User: What chemical problem does the bacterial osmotically inducible protein OsmC pose for this 66-residue minibinder?

Target: MKLFEGNSLKGKVGVYPLTAENLLRIGLALCTYLKLQKGMGEPLLAAKDLNFVTLSISLGFMAGGGNVLREGADVKLKWEPHGEEGRLLIEGMEEYEIKMVESIMFSRYNMPRAEGEEVGKIWIQDSSL

Starting binder: MALDLDEGLRRFAERVAASGPDDEEEVRRVVSEAERAAREIEKHGVSPEERDEMLRILFHAFVPRR

The two are predicted to dock like this:
């Protein structure tokens, strides 16, 4: 099953594939991929702006135990609005990596979830730099 | 059972002030970003269960980097 064209996902906010449920699953799958396939003990994701799309993905990423930064992670989310629609880009990943995330997302594998203090964090802003 | 947005934001603000950034301006910024994010969740008609899950994660997770 295919959601992404290359590293981007198009749609209308709130309508499949940009529903909260699907975006949460994308975030969880992305965290799972980075943790298990890339060997990142503490996965990191950058989301400069937190709109419905990037927020929903970020929350899913945190549910997997990953941390979200405003900047400074190799993998980053970017939302490009176009009226009532737009395009989500996952920068810092190649097309084959996006396909692996999709494979995890659509597989019957149980994506590990963090609990309690292990749930990831969003770092809003550091005024010192 | 269902999260009250105003009460959730109030409790979040208290937690950030107690254990988060050193200065009041940064605390205010963090709380303002969380409020904006929470209102985005409310605007898009998510299910009650998804709303509560997203808000719970959001209010647990917002911490400024220092």
């Amino acid at each position: 099953m295919k959601l992404f064209e290359g590293n981007s996902l198009k749609g209308k906010v709130g309508v499949y594939p940009l529903t909260a449920e699907n975006l949460l699953r994308i975030g969880l799958a992305l965290c799972t991929y980075l943790k298990l396939q890339k060997g990142m003990g503490e996965p990191l994701l950058a989301a400069k702006d937190l709109n419905f799309v990037t927020l929903s993905i970020s929350l899913g990423f945190m549910a997997g135990g990953g941390n979200v930064l405003r900047e400074g992670a190799d993998v980053k989310l970017k939302w490009e609005p176009h009226g009532e629609e737009g395009r989500l880009l996952i920068e810092g990943m190649e097309e084959y990596e996006i396909k692996m995330v999709e494979s995890i997302m659509f597989s019957r594998y149980n994506m590990p979830r963090a609990e309690g203090e292990e749930v990831g964090k969003i770092w809003i802003q550091d005024s010192s730099l | 059972m269902a999260l009250d947005l105003d009460e959730g934001l109030r409790r979040f603000a208290e937690r950030v002030a107690a254990s988060g950034p050193d200065d009041e301006e940064e605390v205010r910024r963090v709380v303002s970003e969380a409020e904006r994010a929470a209102r985005e969740i409310e605007k898009h008609g998510v299910s009650p269960e998804e709303r509560d899950e997203m808000l719970r994660i959001l209010f647990h997770a917002f911490v400024p980097r220092r």

Model: The site mixes greasy side chains with charges and exposed backbone, so a binder must displace water without leaving buried polar groups unpaired. All structures and binding effects here are computed, not measured, and may be mistaken.

User: What do the binder edits E25A, E50I and V63Q do?

Model: Computed binding goes up sharply, making this the baseline, the best design so far. The start has no reliable placement. Now binder I50, in helix 3, rests against target A20 and E21, while loop residue Q63 touches target K121 and pairs its backbone with I122. Binder A25 makes no lasting contact. Removing a negative charge near target E21 may help, but no edit is isolated.

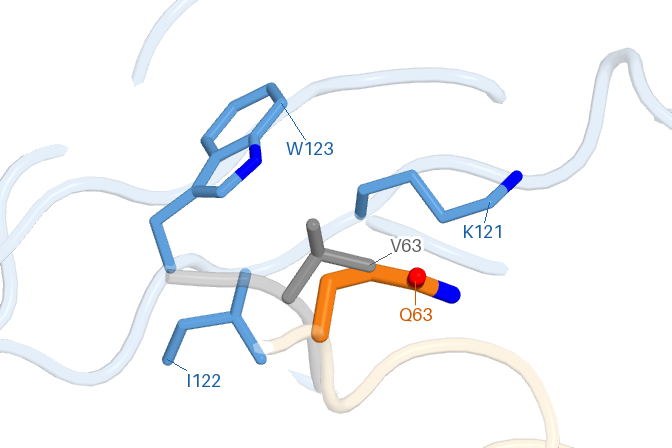
V63Q beside target K121, I122 and W123, with the old side chain gray, the new orange and the target blue. These views use one predicted model apiece and draw its polar contacts as dashes; some don't hold up in repeat predictions, and the text doesn't count them.

User: And E26R with E40Q?

Model: The pair scores below the baseline and is dropped. In helix 2, binder E40 lies against target F52 and hydrogen-bonds to its backbone, whereas Q40 only grazes that area. A carboxylate may be the better acceptor. Binder position 26 also loses a faint contact with target I124.

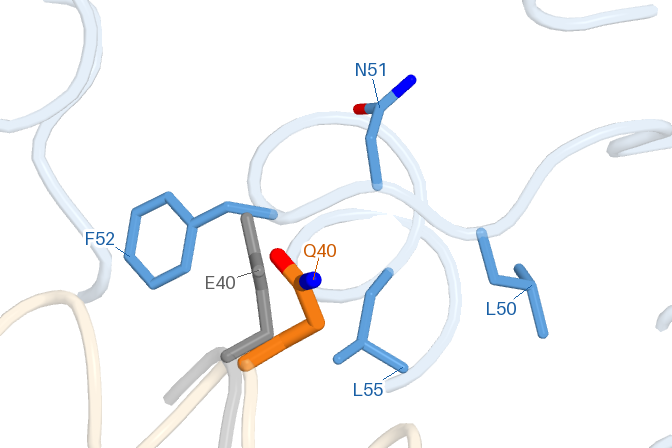
E40Q with target L50, N51, F52 and L55.

User: What about A37P, I41V and Q63M?

Model: The predicted effect is strongly negative, so the baseline stands. Binder A37 and I41 both touch target L55, but the variant has no dependable placement. Proline, lacking a backbone NH, plausibly disrupts helix 2, though the other edits may contribute.

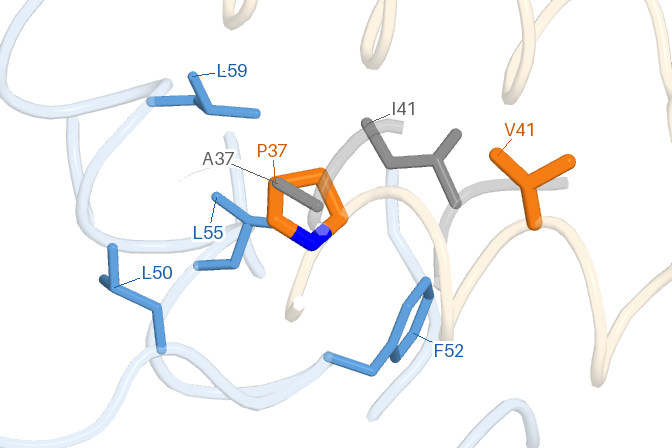
I41V and A37P overlaid on the baseline pose, with target L50, F52, L55 and L59.

User: How do L5V and A61G fare?

Model: They are computed to be favorable and carry forward. Binder position 5 stays off the interface. G61, ending helix 3, gives up contact with target M62 but retains its backbone bond to I122. Binder I57 now reaches target M62 and binder R66 reaches target W123, while contacts from binder I50 to target A20 and binder L58 to target L59 lapse. Glycine may let the helix resettle.

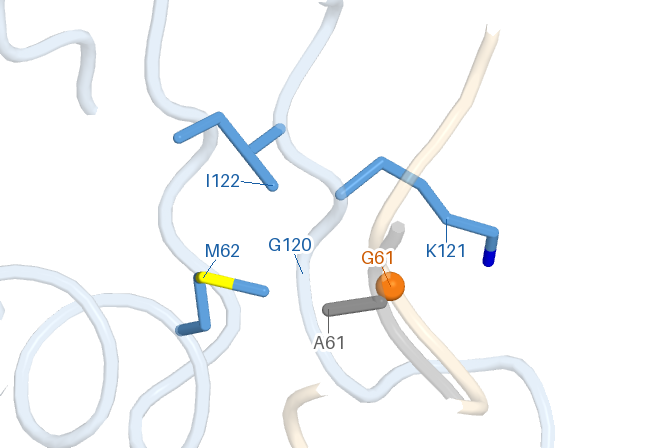
A61G with target M62, G120, K121 and I122.

User: What follows from R36A, V46I and F62K?

Model: Computed binding goes down steeply, and none is kept. Placement becomes uncertain. In the baseline's loops, V46 meets target A20 and F52, and F62 covers target I122 and I124; binder R36 has no stable partner. Burying lysine's charge against two isoleucines is a likely cost.

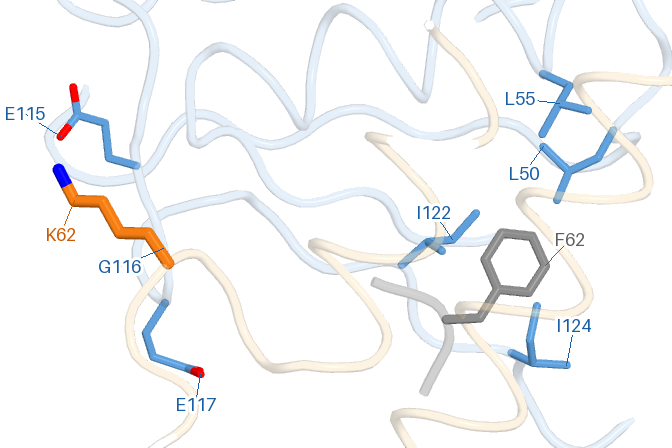
F62K overlaid on the baseline pose, with target residues including L50, L55, I122 and I124.

User: And a round of E33K, R36E and Q63S?

Model: It scores about level with the baseline, which stays. Binder position 33 still touches target I124, position 36 remains unengaged, and I50 regains target A20. Binder S63 loses packing against target K121 and W123 yet preserves backbone bonds to I122 and I124, suggesting that the pairing matters more than glutamine's reach.

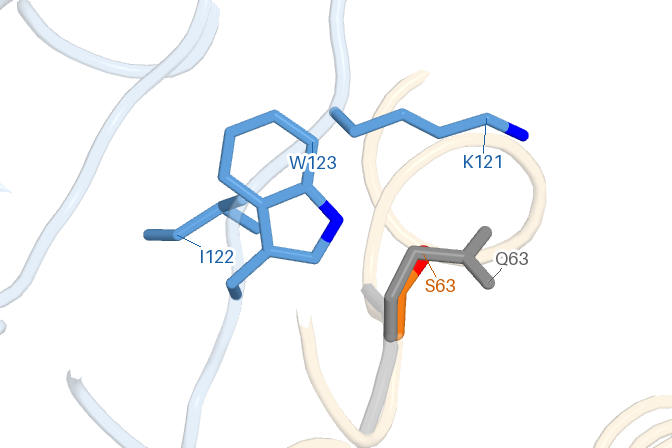
Q63S with target K121, I122 and W123.

User: What happens with A37L and F62M?

Model: The predicted effect is positive, and both join the baseline. Where binder A37 reaches only target L55, leucine also reaches L50 and I124. Binder M62 keeps target I124 but releases I122. Elsewhere, binder E40 regains its bond to target F52, and binder L58 its contact with target L59. The two edits may share this greasy space more efficiently.

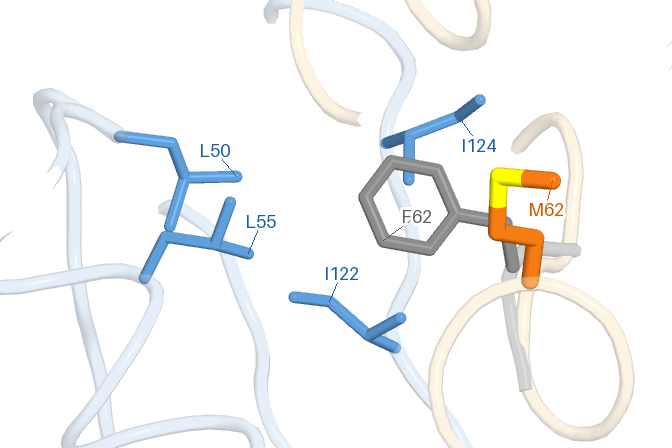
F62M with target L50, L55, I122 and I124.

User: How about V46I, E53I, M54Y and P64F?

Model: This set scores far below the baseline and is discarded. With no reliable placement, several contacts are in doubt: binder V46 on target A20 and F52, binder E53's salt bridge to target R113, binder M54 among target A20, L24, S56 and L59, and binder P64's backbone bond to target Q125. Lost charge pairing and crowding by tyrosine are both plausible causes.

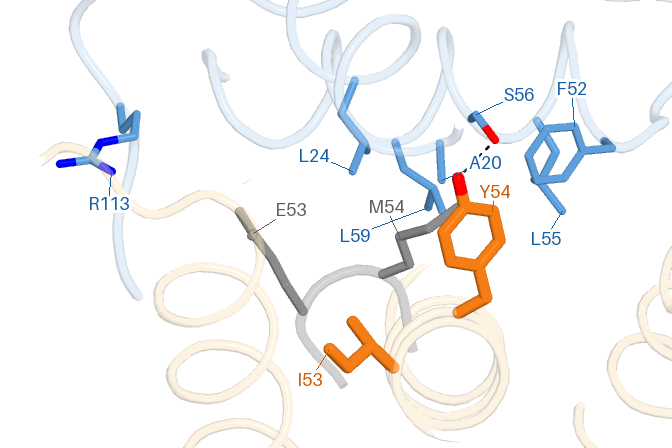
M54Y and E53I with target residues including L24, S56, L59 and R113.

User: What do F12L and R39A do?

Model: They are computed to be highly unfavorable and are left behind. Binder F12, in helix 1, leans on target I124; with L12 the binder sits differently, and that residue merely brushes target L59. Binder position 39 has no lasting contact either way, so the ring may help set the orientation.

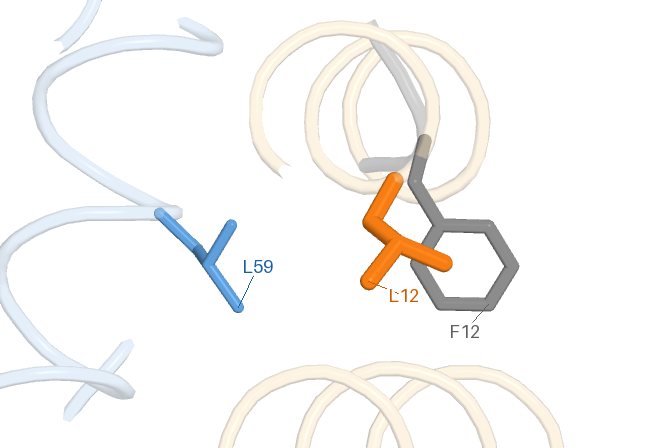
F12L with target L59, the baseline binder overlaid on the variant's pose.

User: And L58Y with Q63M?

Model: Computed binding goes far down, leaving the baseline unchanged. No trustworthy arrangement emerges. Binder L58 sits against target L59, where tyrosine may be too bulky. Methionine could in principle keep binder Q63's backbone bonds to target I122 and I124, but its own effect is unresolved.

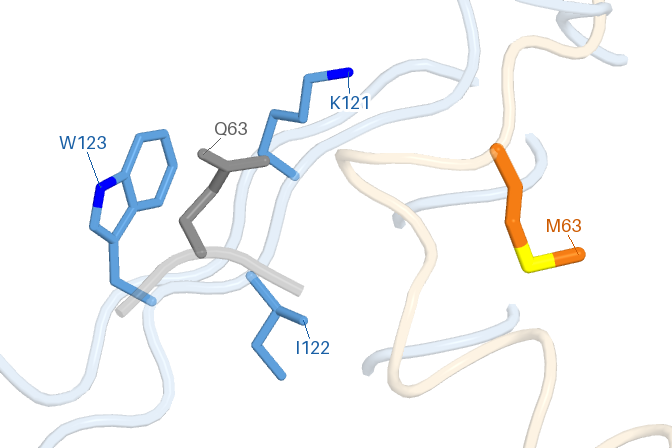
Q63M overlaid on the baseline pose, with target K121, I122 and W123.

User: What about D6P and D23S?

Model: The predicted effect is roughly neutral, and neither is adopted. These positions, in helix 1 and a loop, make no sustained target contact before or after, although binder H60 picks up target G116.

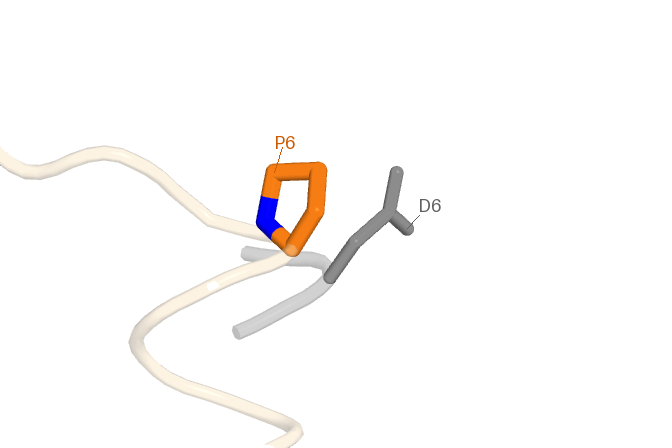
D6P, with no target residue near enough to draw.

User: How does a round of L3V, D22S, V27I and V46L go?

Model: It scores above the baseline and replaces it. Only position 46 contacts the target, with leucine meeting A20 and F52 as valine does. Binder V30 gains target Q125, while binder H44 loses target V13. These contacts do not clearly explain the gain.

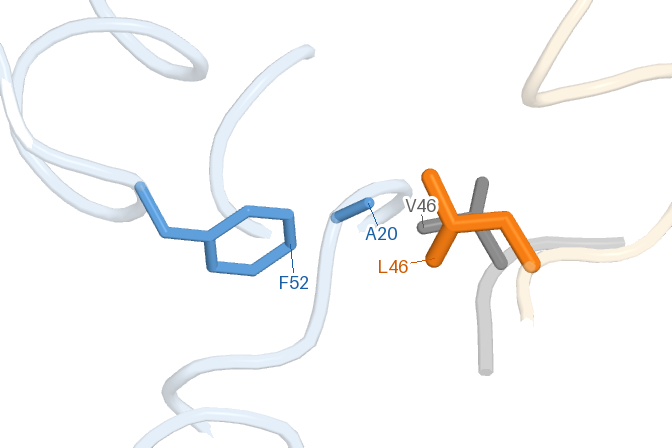
V46L with target A20 and F52.

User: What comes of E26K, V30T and L46Y?

Model: The predicted effect is heavily negative, so the baseline holds. The variant lacks a settled placement. Tyrosine may overfill binder L46's spot on target A20 and F52. Threonine also adds polarity where binder V30 meets target Q125, which binder E26 only skims.

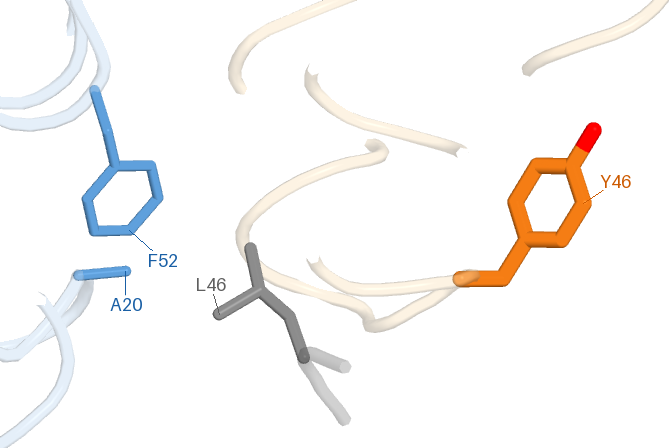
L46Y overlaid on the baseline pose, with target A20 and F52.

User: And E26G, E40Q, E53D and R65K?

Model: Together they are computed to be very unfavorable and are dropped. Placement is again unreliable. Q40 may weaken the bond to target F52, shorter D53 may miss target R113, and G26 may loosen helix 2. Binder R65 bonds to target W123 through its backbone, which lysine could also do.

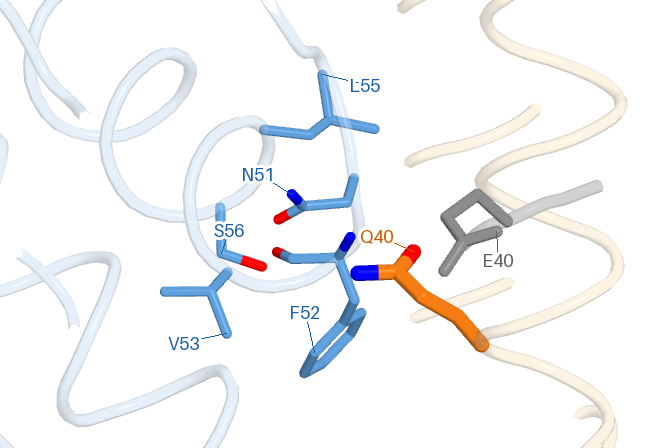
E40Q overlaid on the baseline pose, with target N51, F52, V53, L55 and S56.

User: How do E26I and M54F fare?

Model: They score far below the baseline, which remains. No convincing complex is predicted. Binder E26 hardly engages the target, but M54 nestles among target L24, S56 and L59, where a rigid ring may fit less well than a flexible chain.

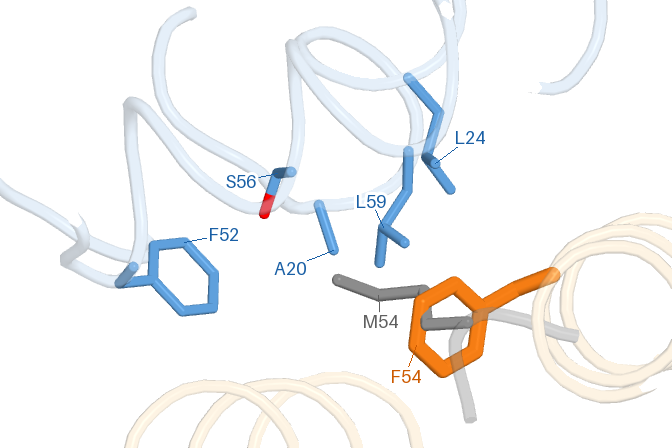
M54F with target A20, L24, F52, S56 and L59.

User: What about E33K and E53R?

Model: Computed binding goes down greatly, and neither is kept. Binder E33 and E53 form salt bridges with target R70 and R113 in this baseline, so reversing both probably brings repulsion, and the variant has no clear placement. E33K appears in an earlier neutral round, which points toward E53R, but that baseline lacks the R70 bridge.

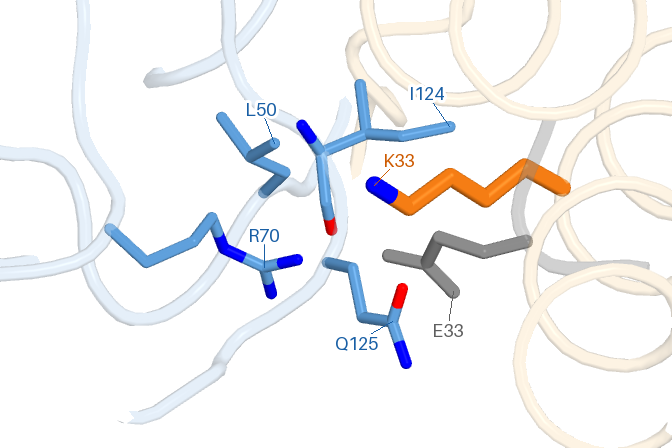
E33K overlaid on the baseline pose, with target L50, R70, I124 and Q125.

User: Which design is best overall, and what does this target want?

Model: The design from the round with V46L is best, with predicted binding far above the start.

Final binder: MAVDVDEGLRRFAERVAASGPSDEAEIRRVVSEAERLAREIEKHGLSPEIRDEMLRILFHGMQPRR

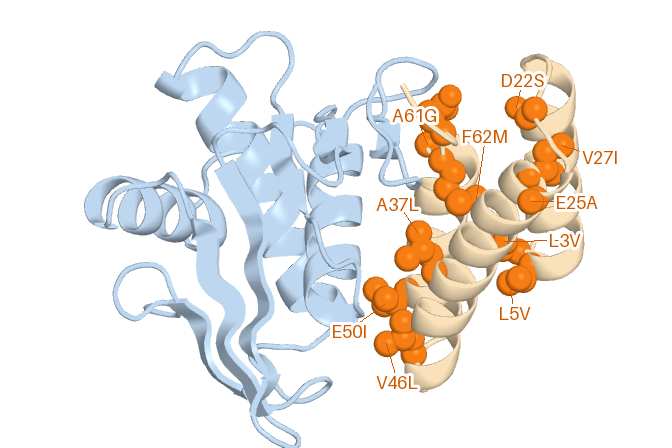
The whole final complex, with the target pale blue, the binder pale orange and side chains that differ from the start as orange spheres.

The predictions favor a largely aliphatic core: binder L37 and I41 on target L55, binder L46 on target A20 and F52, and binder M54, I57 and L58 around target L59. Binder F12 and M62 cover target I124, and uncharged binder I50 sits by target E21.

Around that core, they favor binder glutamates at 53 for target R113, at 40 for the backbone of target F52 and, less certainly, at 33 for target R70. Binder G61, Q63 and P64 pair their backbones with target I122, I124 and Q125.

They disfavor designs with aromatic rings at binder positions 46, 54 or 58, proline at 37, lysine at 62, leucine at 12, or replacements for E40 and E53. Because every round combines edits, each single-position preference remains an inference.